# Mutating an antibody Fv against a phage ABA sandwich domain

Target, a phage ABA sandwich domain-containing protein (possibly one domain of it): MSLSDEIKAALEADSDLMDYLTGGIYNDVEEINRQNTPEAFDANGELEPCALIKLGTESKLRSGILNSVNTPITIYFYQRAGYNIIEPAMDLAYVDLNDKKIGSHVWNIEYDIAVHQQRDTALDCALGSLRFVAKRMREIEVAGS

Starting antibody Fv: VH: DVQLQESGPSLVKPSQTLSLTCSVTGDFVKSAYWSWIRKFPGNRLEYMGYVNSSGTPFYNPSLKSRISITRDTSKNQYYLDLNSVTTEDTATYYCANFHRRYWGQGTLVTVSA VL: DIVLTQSPATLSVTPGNSVSLSCRASQSADNRYHWYQQKSHESPRLLIKFISTRQSGIPSRFSGSGSGTDFTLSINSVETEDFGMYFCQQRIRSLTTFGGGTKLEIK

The site centres on the target's largely helical stretch from E12 to T22, where acidic D16 and D19 lie beside M18 and Y20. It extends to E39, N44, E48, N84 and I85. Antibody residues carry H: or L: for the heavy or light chain and are numbered sequentially along each; unprefixed residues belong to the target.

All structures and changes in binding described here come from computation, not experiment. Each step mutates the working design, the best so far, and is compared with it.

## 1. L:T53E + L:T96A

This pair ranks better than the start and becomes the working design. L:E53, in CDR-L2, grazes N84, whereas the threonine had no lasting contact; CDR-L3 position L:96 stays clear of the target. Elsewhere, H:D27 no longer lies near E39. Relief of that like-charge repulsion may help, but the mutated residues' own contacts explain little.

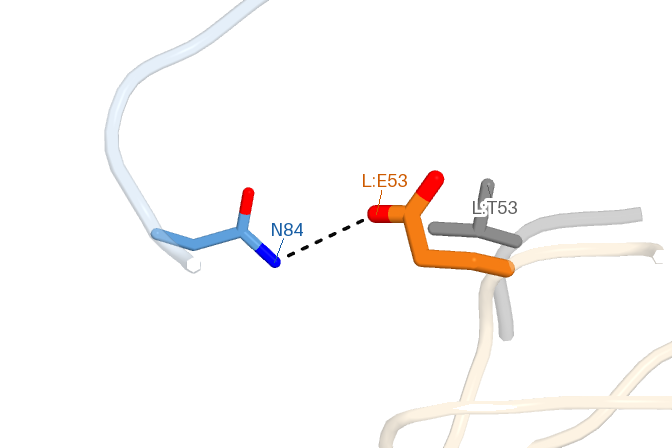
L:T53E beside target N84, with the old side chain gray, the new one orange and target residues blue. Throughout, dashed lines are the polar contacts of just the one model drawn; a bond that most other predictions lack is treated as absent in the text.

## 2. H:S54Q + H:H99Q + L:R32L

The variant is a poorer predicted binder and is discarded. H:Q54 reaches A13 from CDR-H2, and H:Q99 rests against M18 as the histidine did. In CDR-L1, leucine at L:32 keeps contact with Y20 but cannot replace arginine's salt bridge to D16, and neighbouring L:N31 loses its hydrogen bond to Y20. Removing a positive charge from this acidic patch is a plausible cost.

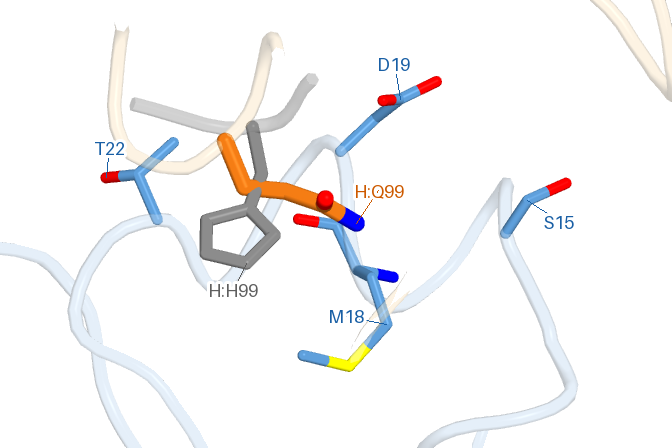
H:H99Q with target S15, M18, D19 and T22.

## 3. H:Y50R + H:S53R + H:R101K

These mutations rank worse and are dropped. In CDR-H2, H:R50 gives up tyrosine's hydrogen bond to S15, while H:R53 only skims E12 and G24. In CDR-H3, lysine at H:101 pairs with E48, where arginine paired with D19. Neither added arginine finds a salt bridge, suggesting that positive charge needs precise placement even on an acidic surface.

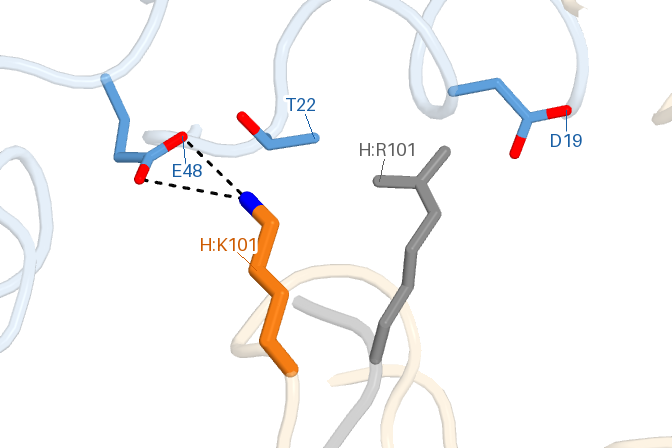
H:R101K with target D19, T22 and E48.

## 4. L:Q55S + L:R93F + L:S94E

The set is predicted to destabilize the complex severely and is rejected. No reliable binding mode emerges, so only the old contacts offer clues. L:Q55 merely brushed E48, but in CDR-L3 the L:R93 backbone hydrogen-bonded to D16 and L:S94 to S15. Glutamate at L:94 could crowd this close approach and repel D16.

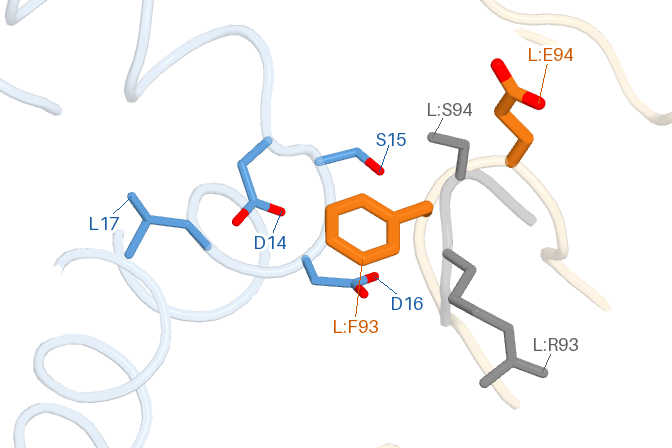
L:R93F + L:S94E laid onto the working design's pose, near target D14, S15, D16 and L17.

## 5. H:R100A + L:D30G + L:F50T

This combination ranks far worse, cannot be placed with confidence and is set aside. H:R100, in CDR-H3, had hydrogen-bonded to the backbone of E39 and F41, which alanine's side chain cannot do. L:F50, in CDR-L2, had covered Y20 and I85, a hydrophobic patch that threonine is probably too small to fill. L:D30 had only slight contact with Y20.

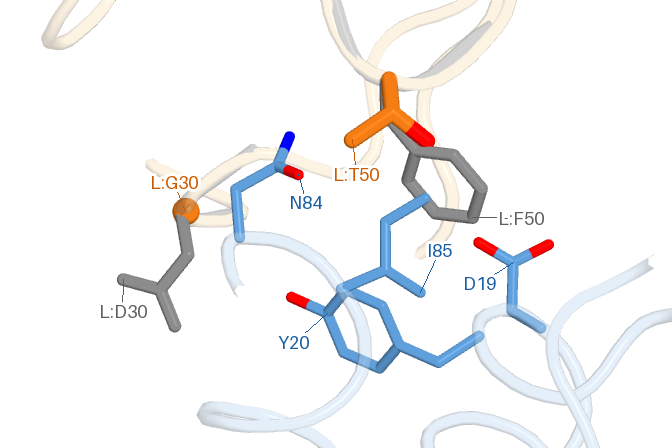
L:F50T + L:D30G superposed on the working design's pose, with target D19, Y20, N84 and I85.

## 6. H:R100N + L:D30Y + L:K49E

The result is a much poorer predicted binder and is not kept. Its pose is uncertain. Asparagine is polar but may be too short to make H:R100's backbone hydrogen bonds. Framework residue L:K49 had formed a salt bridge with E48, so glutamate would replace attraction with repulsion. The effect of tyrosine at peripheral L:30 cannot be separated from these changes.

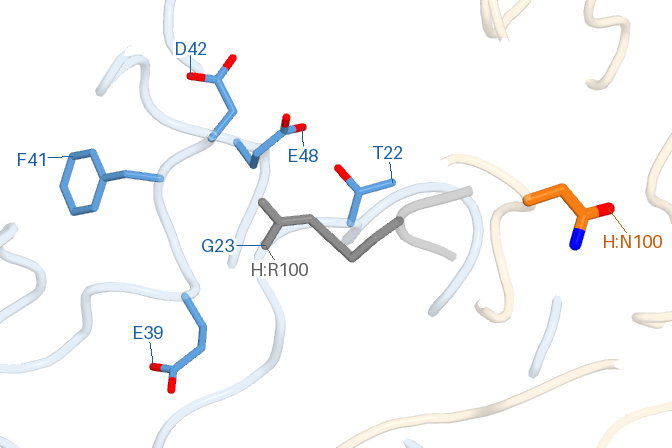
H:R100N laid onto the working design's pose, near target T22, G23, E39, F41, D42 and E48.

## 7. L:F50K + L:S56Y + L:S94K

The working design stays, as this variant ranks far worse and yields no dependable pose. Lysine at L:50 would put a charge where a ring lay against Y20 and I85. The other mutations replace small serines that made hydrogen bonds, L:S56 in CDR-L2 to D42 and N44, and L:S94 to S15. Bulky residues may fit neither place.

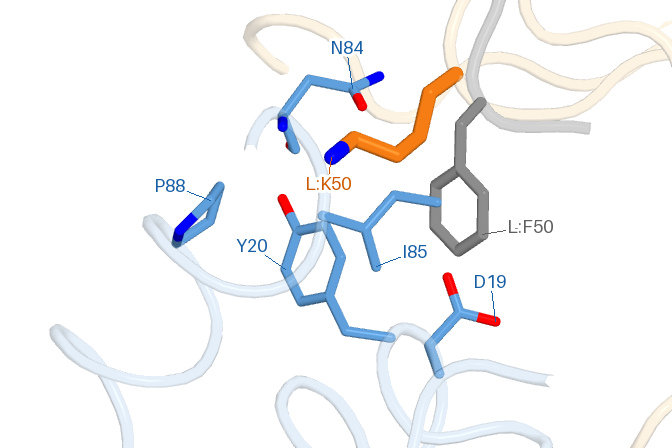
L:F50K superposed on the working design's pose, with target D19, Y20, N84, I85 and P88.

## 8. L:D30E + L:S56G + L:I92A

A large destabilization of the complex is predicted, with no trustworthy pose, and the mutations are abandoned. L:D30 and L:I92 had made only glancing contact with Y20 and D16, respectively. The clearest loss is the L:S56 hydroxyl beside D42 and N44, although altered loop shape could also contribute.

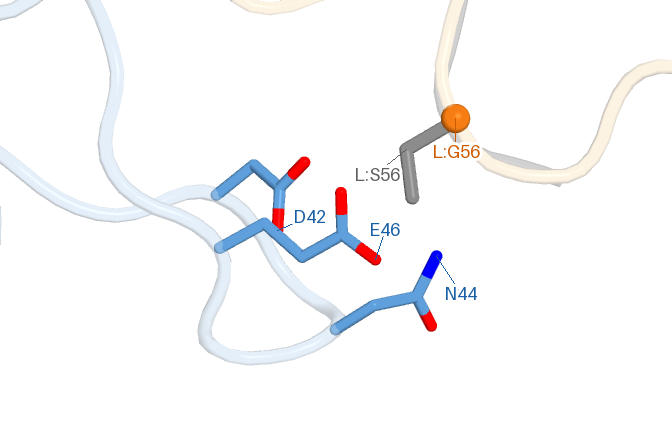
L:S56G laid onto the working design's pose, near target D42, N44 and E46.

## 9. H:H99Q + L:D30K + L:R91K

Together these are predicted to stabilize the complex, and all are carried forward. In CDR-L3, L:R91 had paired with D19; lysine bridges both D16 and D19 and hydrogen-bonds to S15. H:Q99 stays against M18 and adds a hydrogen bond to the L21 backbone. L:K30 has no persistent contact, though replacing an acid with a base may suit the target's charge.

The gain comes despite loss of the salt bridge between L:K49 and E48. H:H99Q also appeared in the poorer variant of step 2, so it does not ensure improvement.

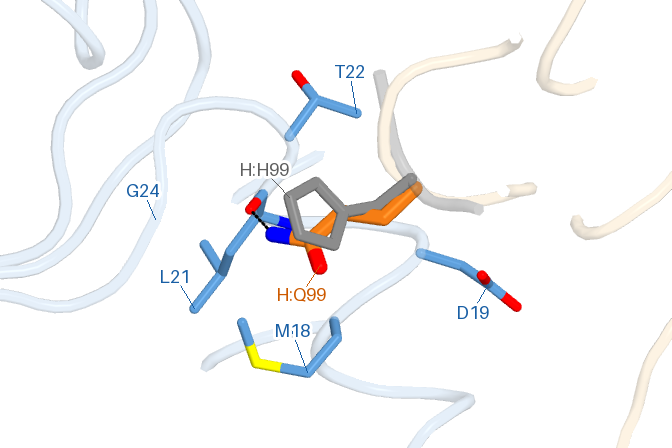
H:H99Q with target M18, D19, L21, T22 and G24.

## 10. H:P57T + H:R101P + L:F50W

A better predicted binder results and becomes the working design. Tryptophan at L:50 retains Y20 and I85 and extends to D19, consistent with a preference for a broad aromatic surface. Neither H:T57, in CDR-H2, nor H:P101 holds a contact, and H:R101 had by now only grazed T22 and E48.

The pose also shifts: H:Y33, in CDR-H1, leaves D19 and hydrogen-bonds to the backbone of E12, A13 and S15. The larger ring, the exchanged prolines or both could be responsible.

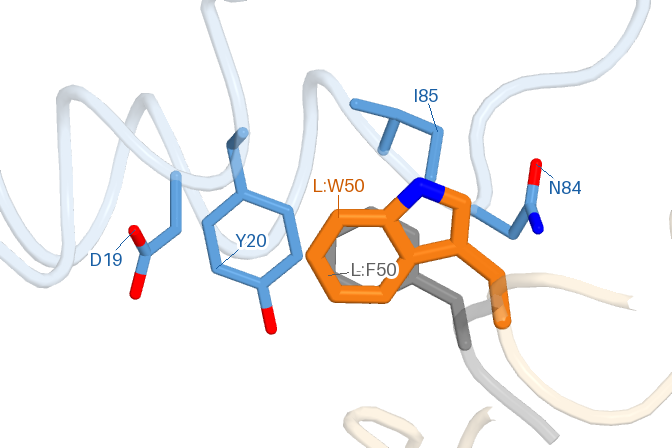
L:F50W with target D19, Y20, N84 and I85.

## 11. H:S31K + L:R32L + L:W50F

This variant ranks far worse and is discarded. H:K31, in CDR-H1, trades serine's contact with E12 for a salt bridge to E39. Leucine at L:32 still lies against the target but forfeits arginine's salt bridges to D16 and D19 and its hydrogen bond to the D16 backbone. Phenylalanine at L:50 no longer reaches D19. As in step 2, L:N31 loses its bond to Y20, strengthening the suspicion that L:R32 supports this region.

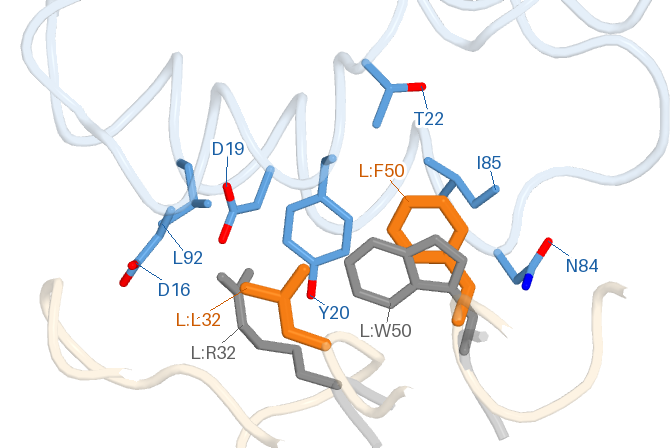
L:R32L + L:W50F with target D16, D19, Y20, T22, N84, I85 and L92.

## 12. H:Y33S + H:N52D + L:R93L

The mutations are predicted to destabilize the complex greatly and are rejected; no convincing pose is found. Serine keeps a hydroxyl at H:33 but lacks tyrosine's reach and the ring that lay against S15 and M18. H:N52D puts an acid near E12, which asparagine had lightly touched. L:R93 bonded to D16 through its backbone, so leucine's effect is harder to infer.

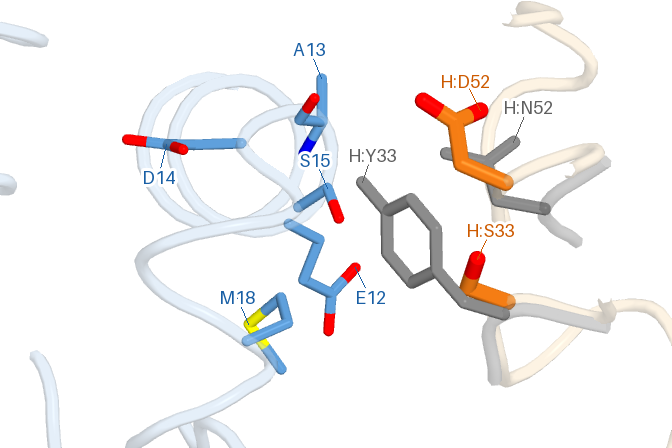
H:Y33S + H:N52D superposed on the working design's pose, with target E12, A13, D14, S15 and M18.

## 13. H:Y33R + L:I92F + L:S94H

This much poorer predicted binder is not retained. H:R33 keeps contact with S15 and gains a salt bridge to D19, but loses E12, A13 and M18. Meanwhile L:R32 loses its own bridge to D19, so the arginines may compete. L:F92 remains marginal beside D16, and L:H94 hydrogen-bonds to S15 in place of the serine's backbone bond to D16.

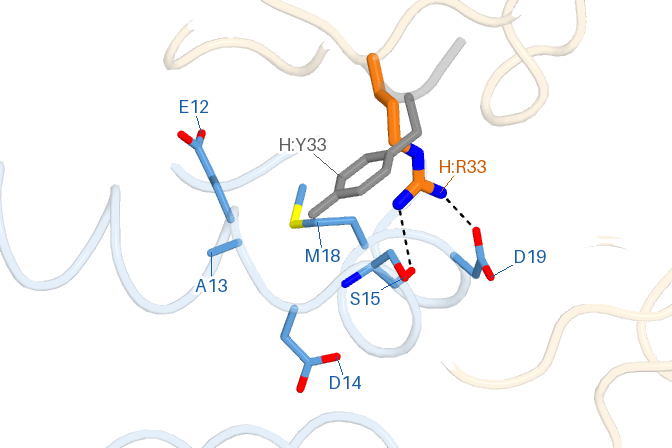
H:Y33R with target E12, A13, D14, S15, M18 and D19.

## 14. H:F28W + H:S31Y + H:Y33L

These CDR-H1 mutations rank far worse, leaving the working design unchanged. H:L33 touches S15 but loses M18 and all of tyrosine's hydrogen bonds. H:Y31 loses serine's contact with E12, and H:28 remains out of contact. The pose shifts, and H:Q99 loses its bond to the M18 backbone. Hydrophobic bulk alone appears insufficient at H:33.

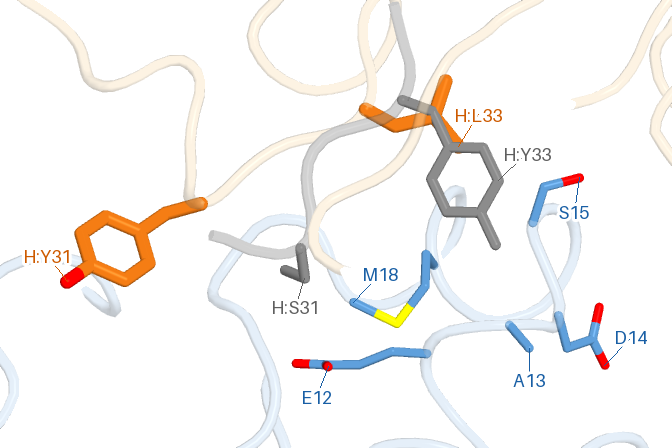
H:Y33L + H:S31Y with target E12, A13, D14, S15 and M18.

## The final design

The best design comes from step 10 and ranks far better than the start, with a confidently predicted interface. It carries H:P57T + H:H99Q + H:R101P + L:D30K + L:F50W + L:T53E + L:R91K + L:T96A.

Final sequence: VH: DVQLQESGPSLVKPSQTLSLTCSVTGDFVKSAYWSWIRKFPGNRLEYMGYVNSSGTTFYNPSLKSRISITRDTSKNQYYLDLNSVTTEDTATYYCANFQRPYWGQGTLVTVSA VL: DIVLTQSPATLSVTPGNSVSLSCRASQSAKNRYHWYQQKSHESPRLLIKWISERQSGIPSRFSGSGSGTDFTLSINSVETEDFGMYFCQQKIRSLATFGGGTKLEIK

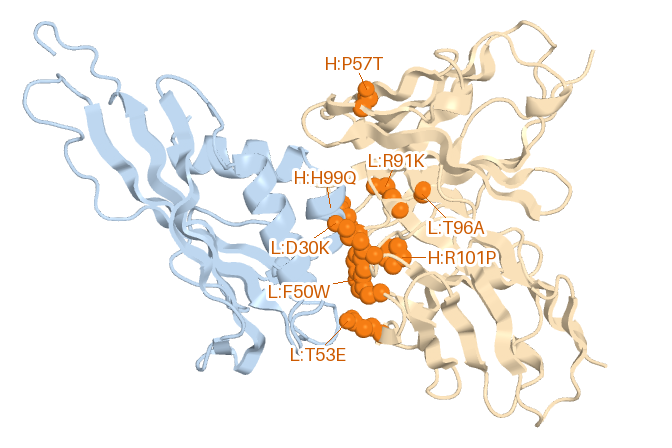
The final complex, with the target pale blue, the binder pale orange and side chains differing from the start as orange spheres.

## What the target wants

Because mutations were made in groups, preferences at single positions remain inferences. The predictions favor well-placed positive charges at the D16 and D19 patch, supplied by L:R32 and L:K91, and a large aromatic at L:50, preferably tryptophan, over Y20 and I85. At H:33 they favor tyrosine, whose ring meets S15 and M18 while its hydroxyl can bond to the target backbone.

Around this core, they favor H:R100 and H:Q99 as partners for backbone groups, L:N31 beside Y20 and N84, and small polar serines at L:56 and L:94. They disfavor removing the charge at L:32, shortening H:R100, replacing H:Y33, putting small or charged residues at L:50, and enlarging L:S94. Extra salt bridges do not appear to compensate for disturbing these contacts.